The target was a flavodoxin-like domain-containing protein from Thermodesulfobacteriota, or possibly one domain of it: MDLYYFSYTGTSKEIALALARRFNAIPKEIKTYSFPYSFWLLLSFIPGFEIRANFEPPQSPYGVLVFPKWTFNCPPVTYFLKKISFEKLILIITYGGWREIPYGEYYKKLASKNCKEVEVIYIKRKLWERKKELSLLEIERNIKEVLNQFK

The starting binder was an antibody Fv: VH: QVQLVQSGAEVKKPGSSVKVSCKASGGTSDSYYISWVRQAPGQGLEYLGEVNFKVGSTNYNKKFKGRVTITADKSTSTAYMELSSLRSEDTAVYYCAREDFENGTGTGGFEYWGQGTMVTVSS VL: DVVMTQSPLSLPVTLGQPASISCRSSQSYPPLALRLMLNWFQQRPGQSPRRLIYKGSNRASGVPDRFSGSGSGTDFTLKISRVEAEDVGVYYCMQWLSFPPTFGQGTKLEIK

Predicted starting complex, target first:
């Protein structure tokens, strides 16, 4: 499987690295411009807006992508999902506040234009910070269930 | 189009609990939140929390320190708000309000409101 | 929590004259962020609140064009170009950029 992540404050990266060890995978970073926080916050209000990103190409029909919830949009991830395809893709969305469900529904819909099957997992940052090992086991179980459900 | 109909007024003793219902009907969105807002007599508006009707996830205002529980019953399109350990300062009109979502964005907060439910807490 | 401060708290107005209500956020945001996450509500006597203005400047369905919202940064204004008798009530601003959503204290509009 291909394991991608985009991270600004580090939580999505931490989860991706932990999953890379559990699945013996090489983590693939989605890289983009070094804009200040206030600029990213402003762009996050524009659904569908893309910011160019660089990433290693997919090498598997199965993908996992770990990325943060921003207000309405994470522009480098929006760019990425419009450029790649998978047979099965798991979106792991890290969030701190609220409204994660509509955010995940949007990205599931976006990714489903290029991916045959898309599933979403939500991880609250405070829960991850307090119970990393328990959270990791639950994420791993969910990934194994999705990838083992072939149709 | 969207209608929110709440349960009737309640009179409660301090220390007890109250459960207010909010039945939603109409509308075209399958992705929406029901929020609860209260208003003490002669006072302003105060947010309590919310539930997502599609998946049942909740968010609560920390001010209530776990005294509030909000649930959703999809089969009846009804949300419930339960407030426990009632105090006289909990005397208020309790409103439910709805925000619909489309393409990951909301329609702009509390678009639709219920008629309100008066809860009186008296010793 | 973000505090929304309204001014004035009481607003007596002569019929047919303009009215203006201000709302200020305790938290500073980039210029457009709070504008997109700010609502105005009207509560007529004995009624539930109703949404007037959402996302800073959009009128809700059925709201007359004499109501308008403006502002940016931390400072926002609701304007009524020509006050009518039916405009009596309490007006609230609300931010929903940061959880929890928070309301201003309310501005009671009365006819002189």
């Amino acid at each position: 499987m291909d394991l991608y992540y985009f991270s600004y404050t580090g939580t999505s990266k931490e989860i991706a690295l932990a999953l890379a060890r559990r699945f013996n995978a090489i983590p693939k970073e989605i890289k983009t411009y070094s804009f200040p926080y206030s600029f990213w916050l402003l762009l996050s209000f524009i659904p569908g807006f893309e910011i160019r990103a660089n990433f290693e190409p997919p090498q598997s029909p199965y993908g996992v992508l770990v990325f943060p919830k921003w207000t309405f949009n994470c522009p480098p991830v929006t760019y990425f999902l419009k450029k790649i395809s998978f047979e099965k893709l798991i979106l792991i969305i890290t969030y701190g506040g609220w409204r994660e469900i509509p955010y995940g529904e949007y990205y599931k819909k976006l990714a489903s234009k290029n991916c045959k099957e898309v599933e979403v997992i939500y991880i609250k940052r405070k829960l991850w910070e307090r119970k990393k090992e328990l959270s990791l086991l639950e994420i791993e179980r969910n990934i194994k269930e999705v990838l083992n459900q072939f149709k | 189009q969207v209608q929110l109909v709440q349960s009737g007024a309640e009179v409660k003793k301090p220390g007890s609990s109250v459960k207010v219902s909010c039945k939603a009907s109409g509308g075209t969105s399958d992705s929406y939140y029901i929020s609860w807002v209260r208003q003490a007599p002669g006072q302003g508006l105060e947010y309590l929390g919310e539930v997502n009707f599609k998946v049942g996830s909740t968010n609560y205002n920390k001010k209530f320190k776990g005294r509030v529980t909000i649930t959703a019953d999809k089969s009846t399109s009804t949300a419930y708000m339960e407030l426990s350990s009632l105090r006289s300062e909990d005397t208020a009109v309790y409103y439910c309000a709805r925000e619909d979502f489309e393409n990951g964005t909301g329609t702009g907060g509390f678009e639709y409101w219920g008629q309100g439910t008066m809860v009186t807490v008296s010793s | 929590d973000v505090v929304m401060t309204q001014s004035p708290l009481s607003l007596p107005v002569t019929l047919g004259q303009p009215a203006s209500i201000s709302c200020r956020s305790s938290q500073s945001y980039p210029p457009l962020a709070l504008r997109l996450m700010l609502n105005w509500f009207q509560q007529r006597p004995g009624q539930s609140p109703r949404r007037l203005i959402y996302k800073g400047s959009n009128r809700a369905s059925g709201v007359p064009d004499r109501f308008s919202g403006s502002g940016s940064g931390t400072d926002f204004t609701l304007k009524i170009s020509r006050v009518e008798a039916e405009d009596v009530g309490v007006y609230y601003c609300m931010q929903w950029l940061s959880f929890p959503p928070t309301f201003g204290q309310g501005t009671k509009l009365e006819i002189k």

The site combined the target's helical Leu41, Leu42, Phe45, Ile101, Pro102 and Glu105 with its loop residues Phe72, Trp98 and Arg99. VL covered the hydrophobic patch around Phe45, VH faced the stretch from Arg99 to Glu105, and both reached Phe72 and Trp98. Binder residues are marked VH or VL and numbered sequentially along each chain. Every structure and outcome here was computed, and none was measured in a laboratory. Each candidate was compared with the working design, the best sequence up to that point.

The first candidate carried VH p.Asn59Tyr in CDR-H2, where asparagine had only grazed target Trp98. The predicted outcome for target engagement was a large loss. No reliable binding pose emerged, perhaps because the site had no room here for an aromatic ring.

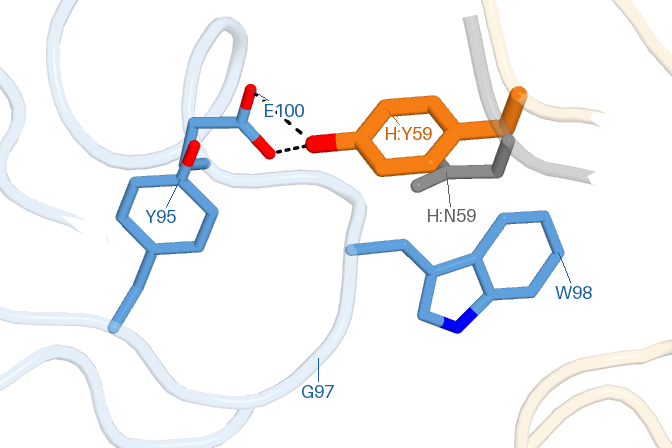
VH p.Asn59Tyr, with the old side chain in gray, the new one in orange, and target Tyr95, Gly97, Trp98 and Glu100 in blue. Here and below, any dashes link polar atoms that lie close in one sampled model; the description keeps to bonds found in a majority of the models.

VH p.Phe101Trp enlarged a CDR-H3 ring that had rested against target Arg99 and Pro102. This variant was expected to be far less able to bind. The complex could not be placed with confidence, and the indole may have been too bulky for the space.

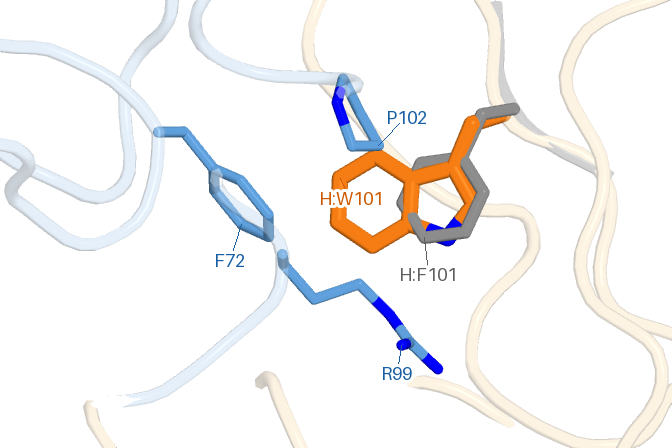
VH p.Phe101Trp beside target Phe72, Arg99 and Pro102.

In CDR-H1, VH p.Ser31Asn replaced a serine hydrogen-bonded to target Glu105. Following this change, the Fv was predicted to bind about as strongly as before. Asparagine lay against target Pro102 instead, apparently an even trade, and the change was not kept.

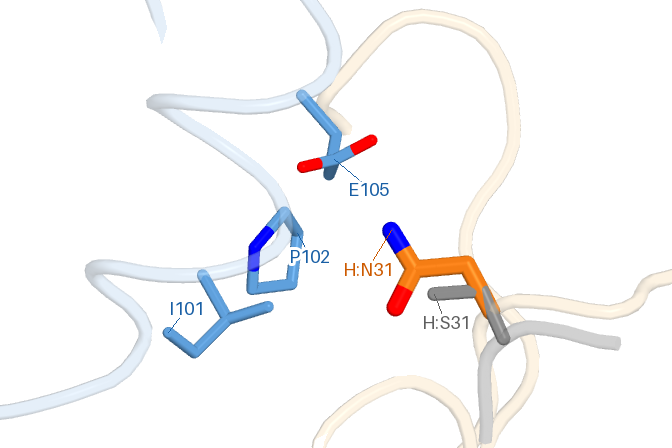
VH p.Ser31Asn with target Ile101, Pro102 and Glu105.

VL p.Pro101Ala removed a CDR-L3 proline ring that had contacted target Trp98. The modelled interaction was severely undermined. No dependable pose remained, suggesting that proline had supplied packing surface, loop shape or both.

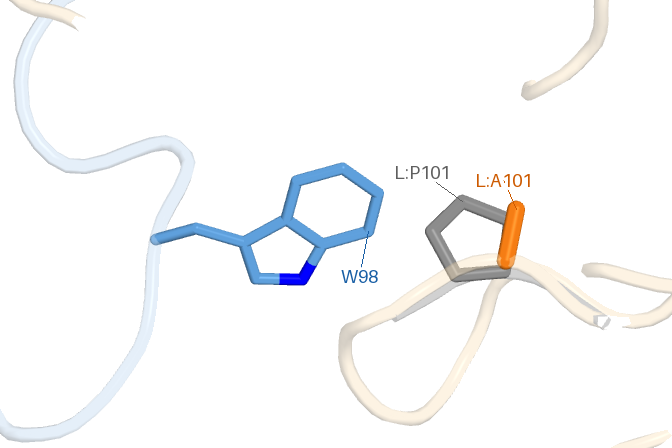
VL p.Pro101Ala near target Trp98, overlaid on the working design's pose.

VH p.Glu99Asn neutralized a CDR-H3 glutamate that had formed a salt bridge with target Arg99. Here the change kept predicted binding roughly steady, and it was not adopted. Asparagine made no lasting target contact. Target Arg99 also lost its bridge to VH Glu50 and its packing with VH Tyr33, while VH Lys54 stopped packing against target Glu105. New contacts may have compensated: VL Pro30 reached target Leu42 and Phe45, and VL Leu36 reached target Phe72.

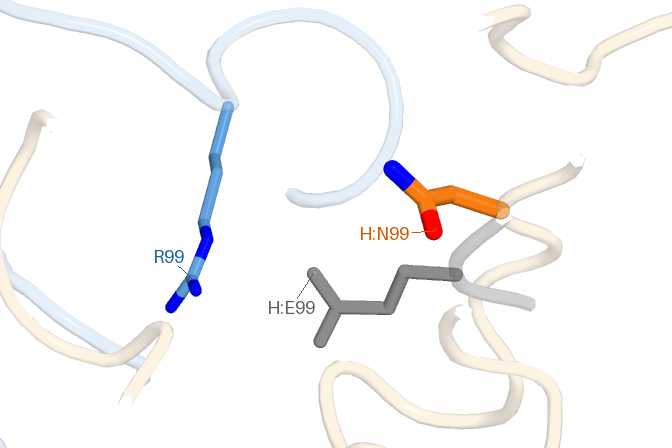
VH p.Glu99Asn beside target Arg99.

VH p.Tyr33Arg replaced a CDR-H1 ring lying against target Arg99 and Pro102. Introduced into the binder, it gave a computed affinity that was badly compromised. The pose became uncertain, plausibly because a flat packing surface had given way to a positive charge beside the target's own arginine.

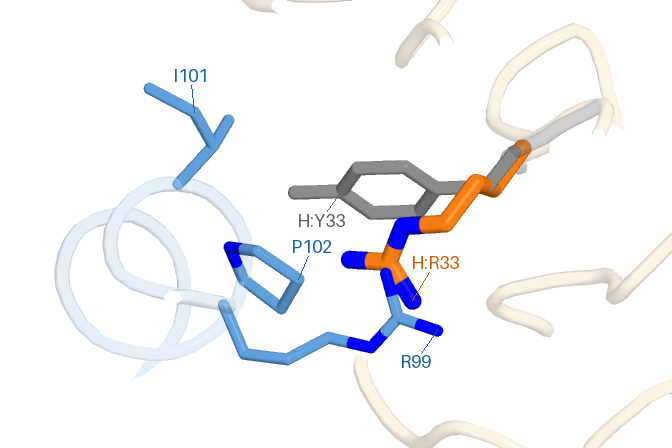
VH p.Tyr33Arg overlaid on the working design's pose, with target Arg99, Ile101 and Pro102.

VH p.Glu99Lys reversed the charge of the CDR-H3 glutamate paired with target Arg99. The computed outcome for engagement was a heavy loss, with no trustworthy pose. Since neutral asparagine had been tolerated, repulsion or lysine's length was a likelier cause than the missing salt bridge.

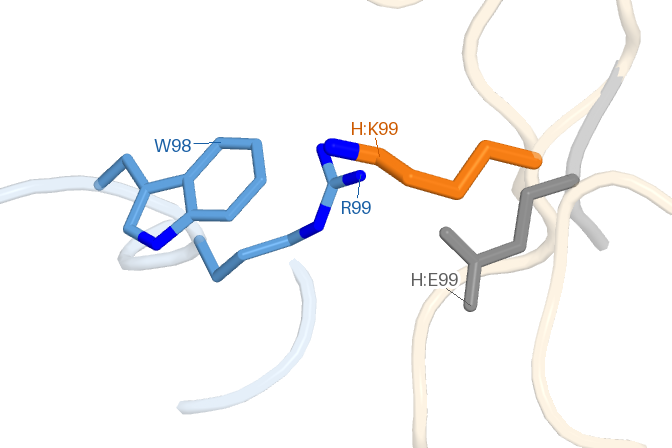
VH p.Glu99Lys overlaid on the working design's pose, next to target Arg99.

VH p.Gly106Pro altered a CDR-H3 glycine that had no persistent target contact. The variant was predicted to be far better able to bind, and it became the working design. Proline packed against target Phe72, although VH Lys54 lost its packing with target Glu105. A side chain here probably helped by covering the aromatic ring and restraining a flexible loop.

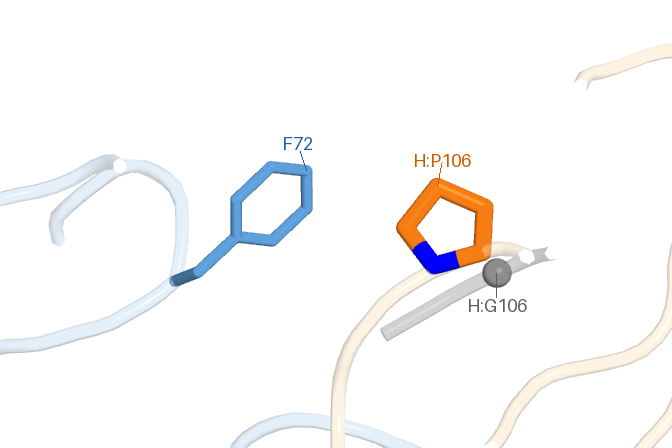
VH p.Gly106Pro beside target Phe72.

VH p.Phe101Leu put a branched aliphatic group in place of the ring on target Arg99 and Pro102. Following this change, the Fv was expected to bind much more weakly. Leucine retained only the Pro102 contact. VH Asn52 also parted from target Ile101, and VH Thr105 from target Pro47 and Phe72. With tryptophan disfavored too, the position seemed to need phenylalanine's particular size and shape.

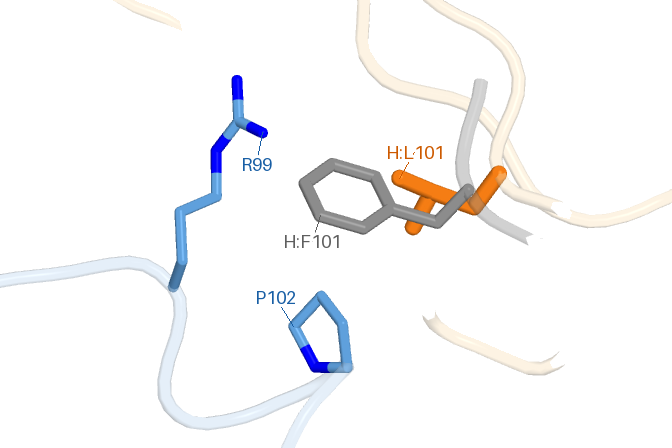
VH p.Phe101Leu with target Arg99 and Pro102.

In CDR-L3, VL p.Leu97Phe exchanged a leucine that had leaned on target Phe45. The modelled interaction was essentially undisturbed, and leucine stayed. Phenylalanine met the same target residue, so either hydrophobic side chain appeared sufficient.

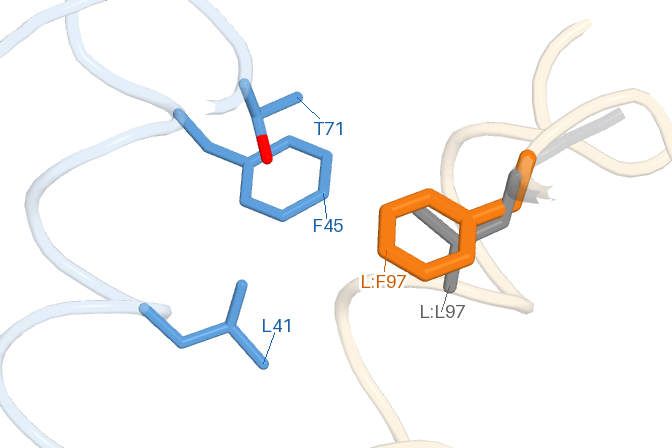
VL p.Leu97Phe with target Leu41, Phe45 and Thr71.

VL p.Phe99Tyr added a hydroxyl to a CDR-L3 ring set against target Trp98. Here the change sharply lowered predicted binding. There was no reliable pose to inspect, but the hydroxyl may have been crowded or buried without a hydrogen-bond partner.

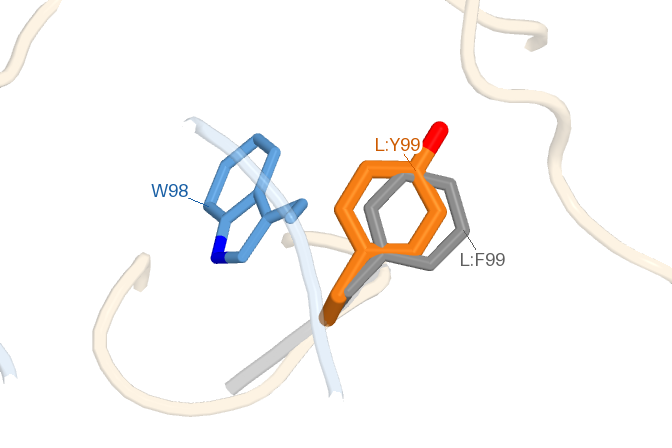
VL p.Phe99Tyr near target Trp98, overlaid on the working design's pose.

VH p.Asn52Tyr enlarged a CDR-H2 residue touching target Ile101. Introduced into the binder, it gave an improved computed affinity and was carried forward. Tyrosine spread across target Ile101, Pro102 and Glu105 and hydrogen-bonded to that glutamate, which lost its bond to VH Ser31. A ring with a polar tip likely suited this partly nonpolar, partly charged helix face.

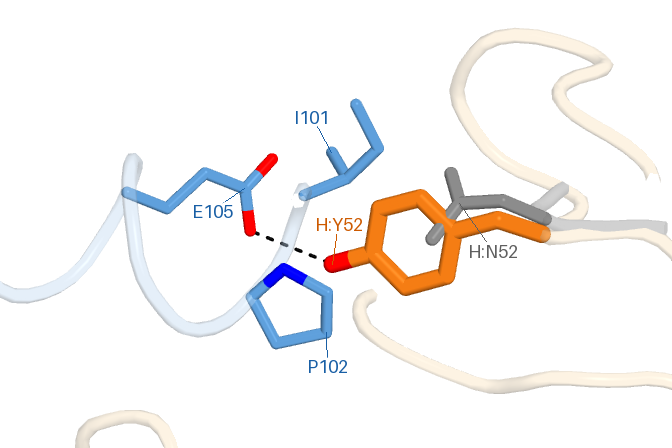
VH p.Asn52Tyr with target Ile101, Pro102 and Glu105.

Nearby, VH p.Lys54Ser removed a lysine salt-bridged to target Glu105. The predicted outcome for engagement was no appreciable change, so lysine remained. Serine scarcely reached the glutamate, implying that the bridge added little, as is common when water competes for charged groups.

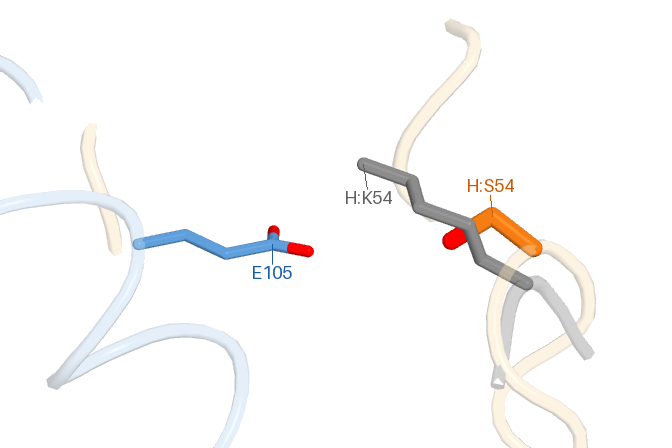
VH p.Lys54Ser beside target Glu105.

VL p.Trp96Asn shrank a CDR-L3 residue that had only brushed target Trp98. This variant was expected to be better able to bind, and it became the working design. Asparagine's own contact remained marginal, but VL Leu97 gained a backbone hydrogen bond to target Trp98, and VH Asn103 met target Tyr106. Meanwhile, VL Pro30 left target Ser38 and VL Met37 left target Phe45. The benefit was probably indirect, with reduced bulk letting the loops settle differently.

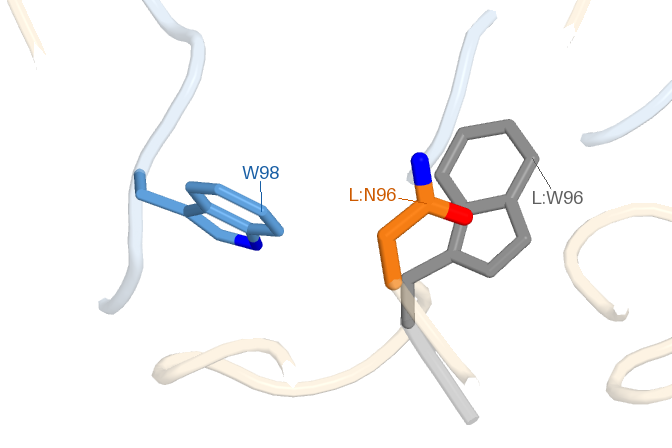
VL p.Trp96Asn beside target Trp98.

VH p.Pro106Thr replaced the CDR-H3 proline resting on target Phe72. Following this change, the Fv was predicted to bind about as strongly as before, and proline was retained. Threonine also packed against Phe72. VL Pro30 regained target Ser38, VL Met37 regained target Phe45 and VL Asn96 closed on target Trp98, while VL Leu97 lost target Phe45. The earlier gain over glycine therefore seemed to depend on having a side chain here, rather than on proline's unique ring.

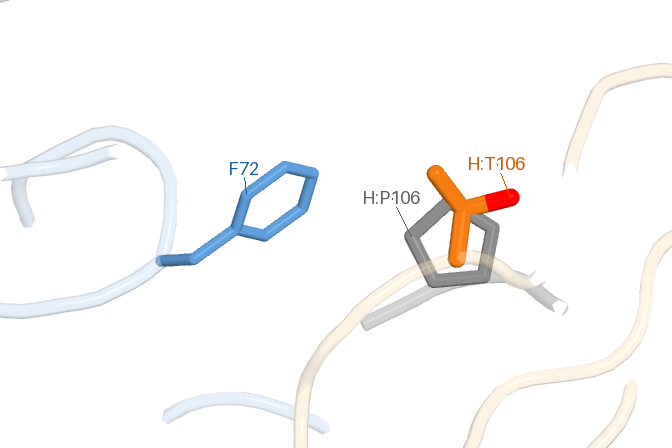
VH p.Pro106Thr beside target Phe72.

The best design overall, predicted to bind far better than the start, combined VH p.Asn52Tyr/p.Gly106Pro with VL p.Trp96Asn: VH: QVQLVQSGAEVKKPGSSVKVSCKASGGTSDSYYISWVRQAPGQGLEYLGEVYFKVGSTNYNKKFKGRVTITADKSTSTAYMELSSLRSEDTAVYYCAREDFENGTPTGGFEYWGQGTMVTVSS VL: DVVMTQSPLSLPVTLGQPASISCRSSQSYPPLALRLMLNWFQQRPGQSPRRLIYKGSNRASGVPDRFSGSGSGTDFTLKISRVEAEDVGVYYCMQNLSFPPTFGQGTKLEIK

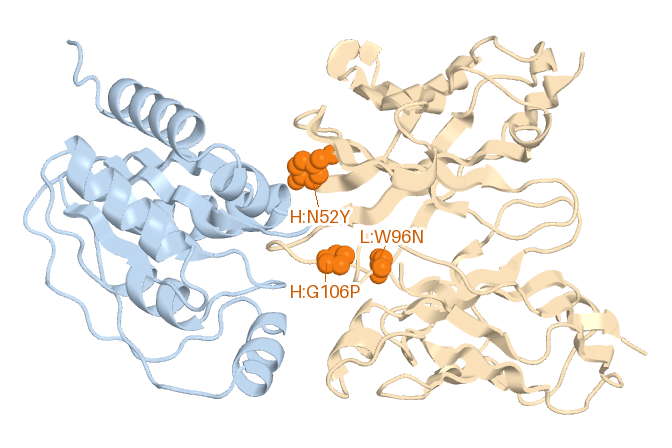
The final complex, with the target in pale blue, the binder in pale orange and the side chains that differ from the start as orange spheres.

Taken together, the predictions favored closely fitted packing. Target Trp98 was best served by VL Phe99 and Pro101, with asparagine preferred to bulky tryptophan at VL 96. Target Arg99 and Pro102 called for the aromatic rings of VH Tyr33 and Phe101, and the helix face bearing target Glu105 suited a hydrogen-bonding tyrosine at VH 52. Target Phe72 favored proline or threonine over glycine at VH 106, while target Phe45 accepted leucine or phenylalanine at VL 97. The salt bridges from VH Lys54 and Glu99 each appeared dispensable. The predictions argued against positive charge at VH 33 or 99, tyrosine at VH 59 or VL 99, alanine at VL 101, and either a larger ring or a smaller aliphatic side chain at VH 101.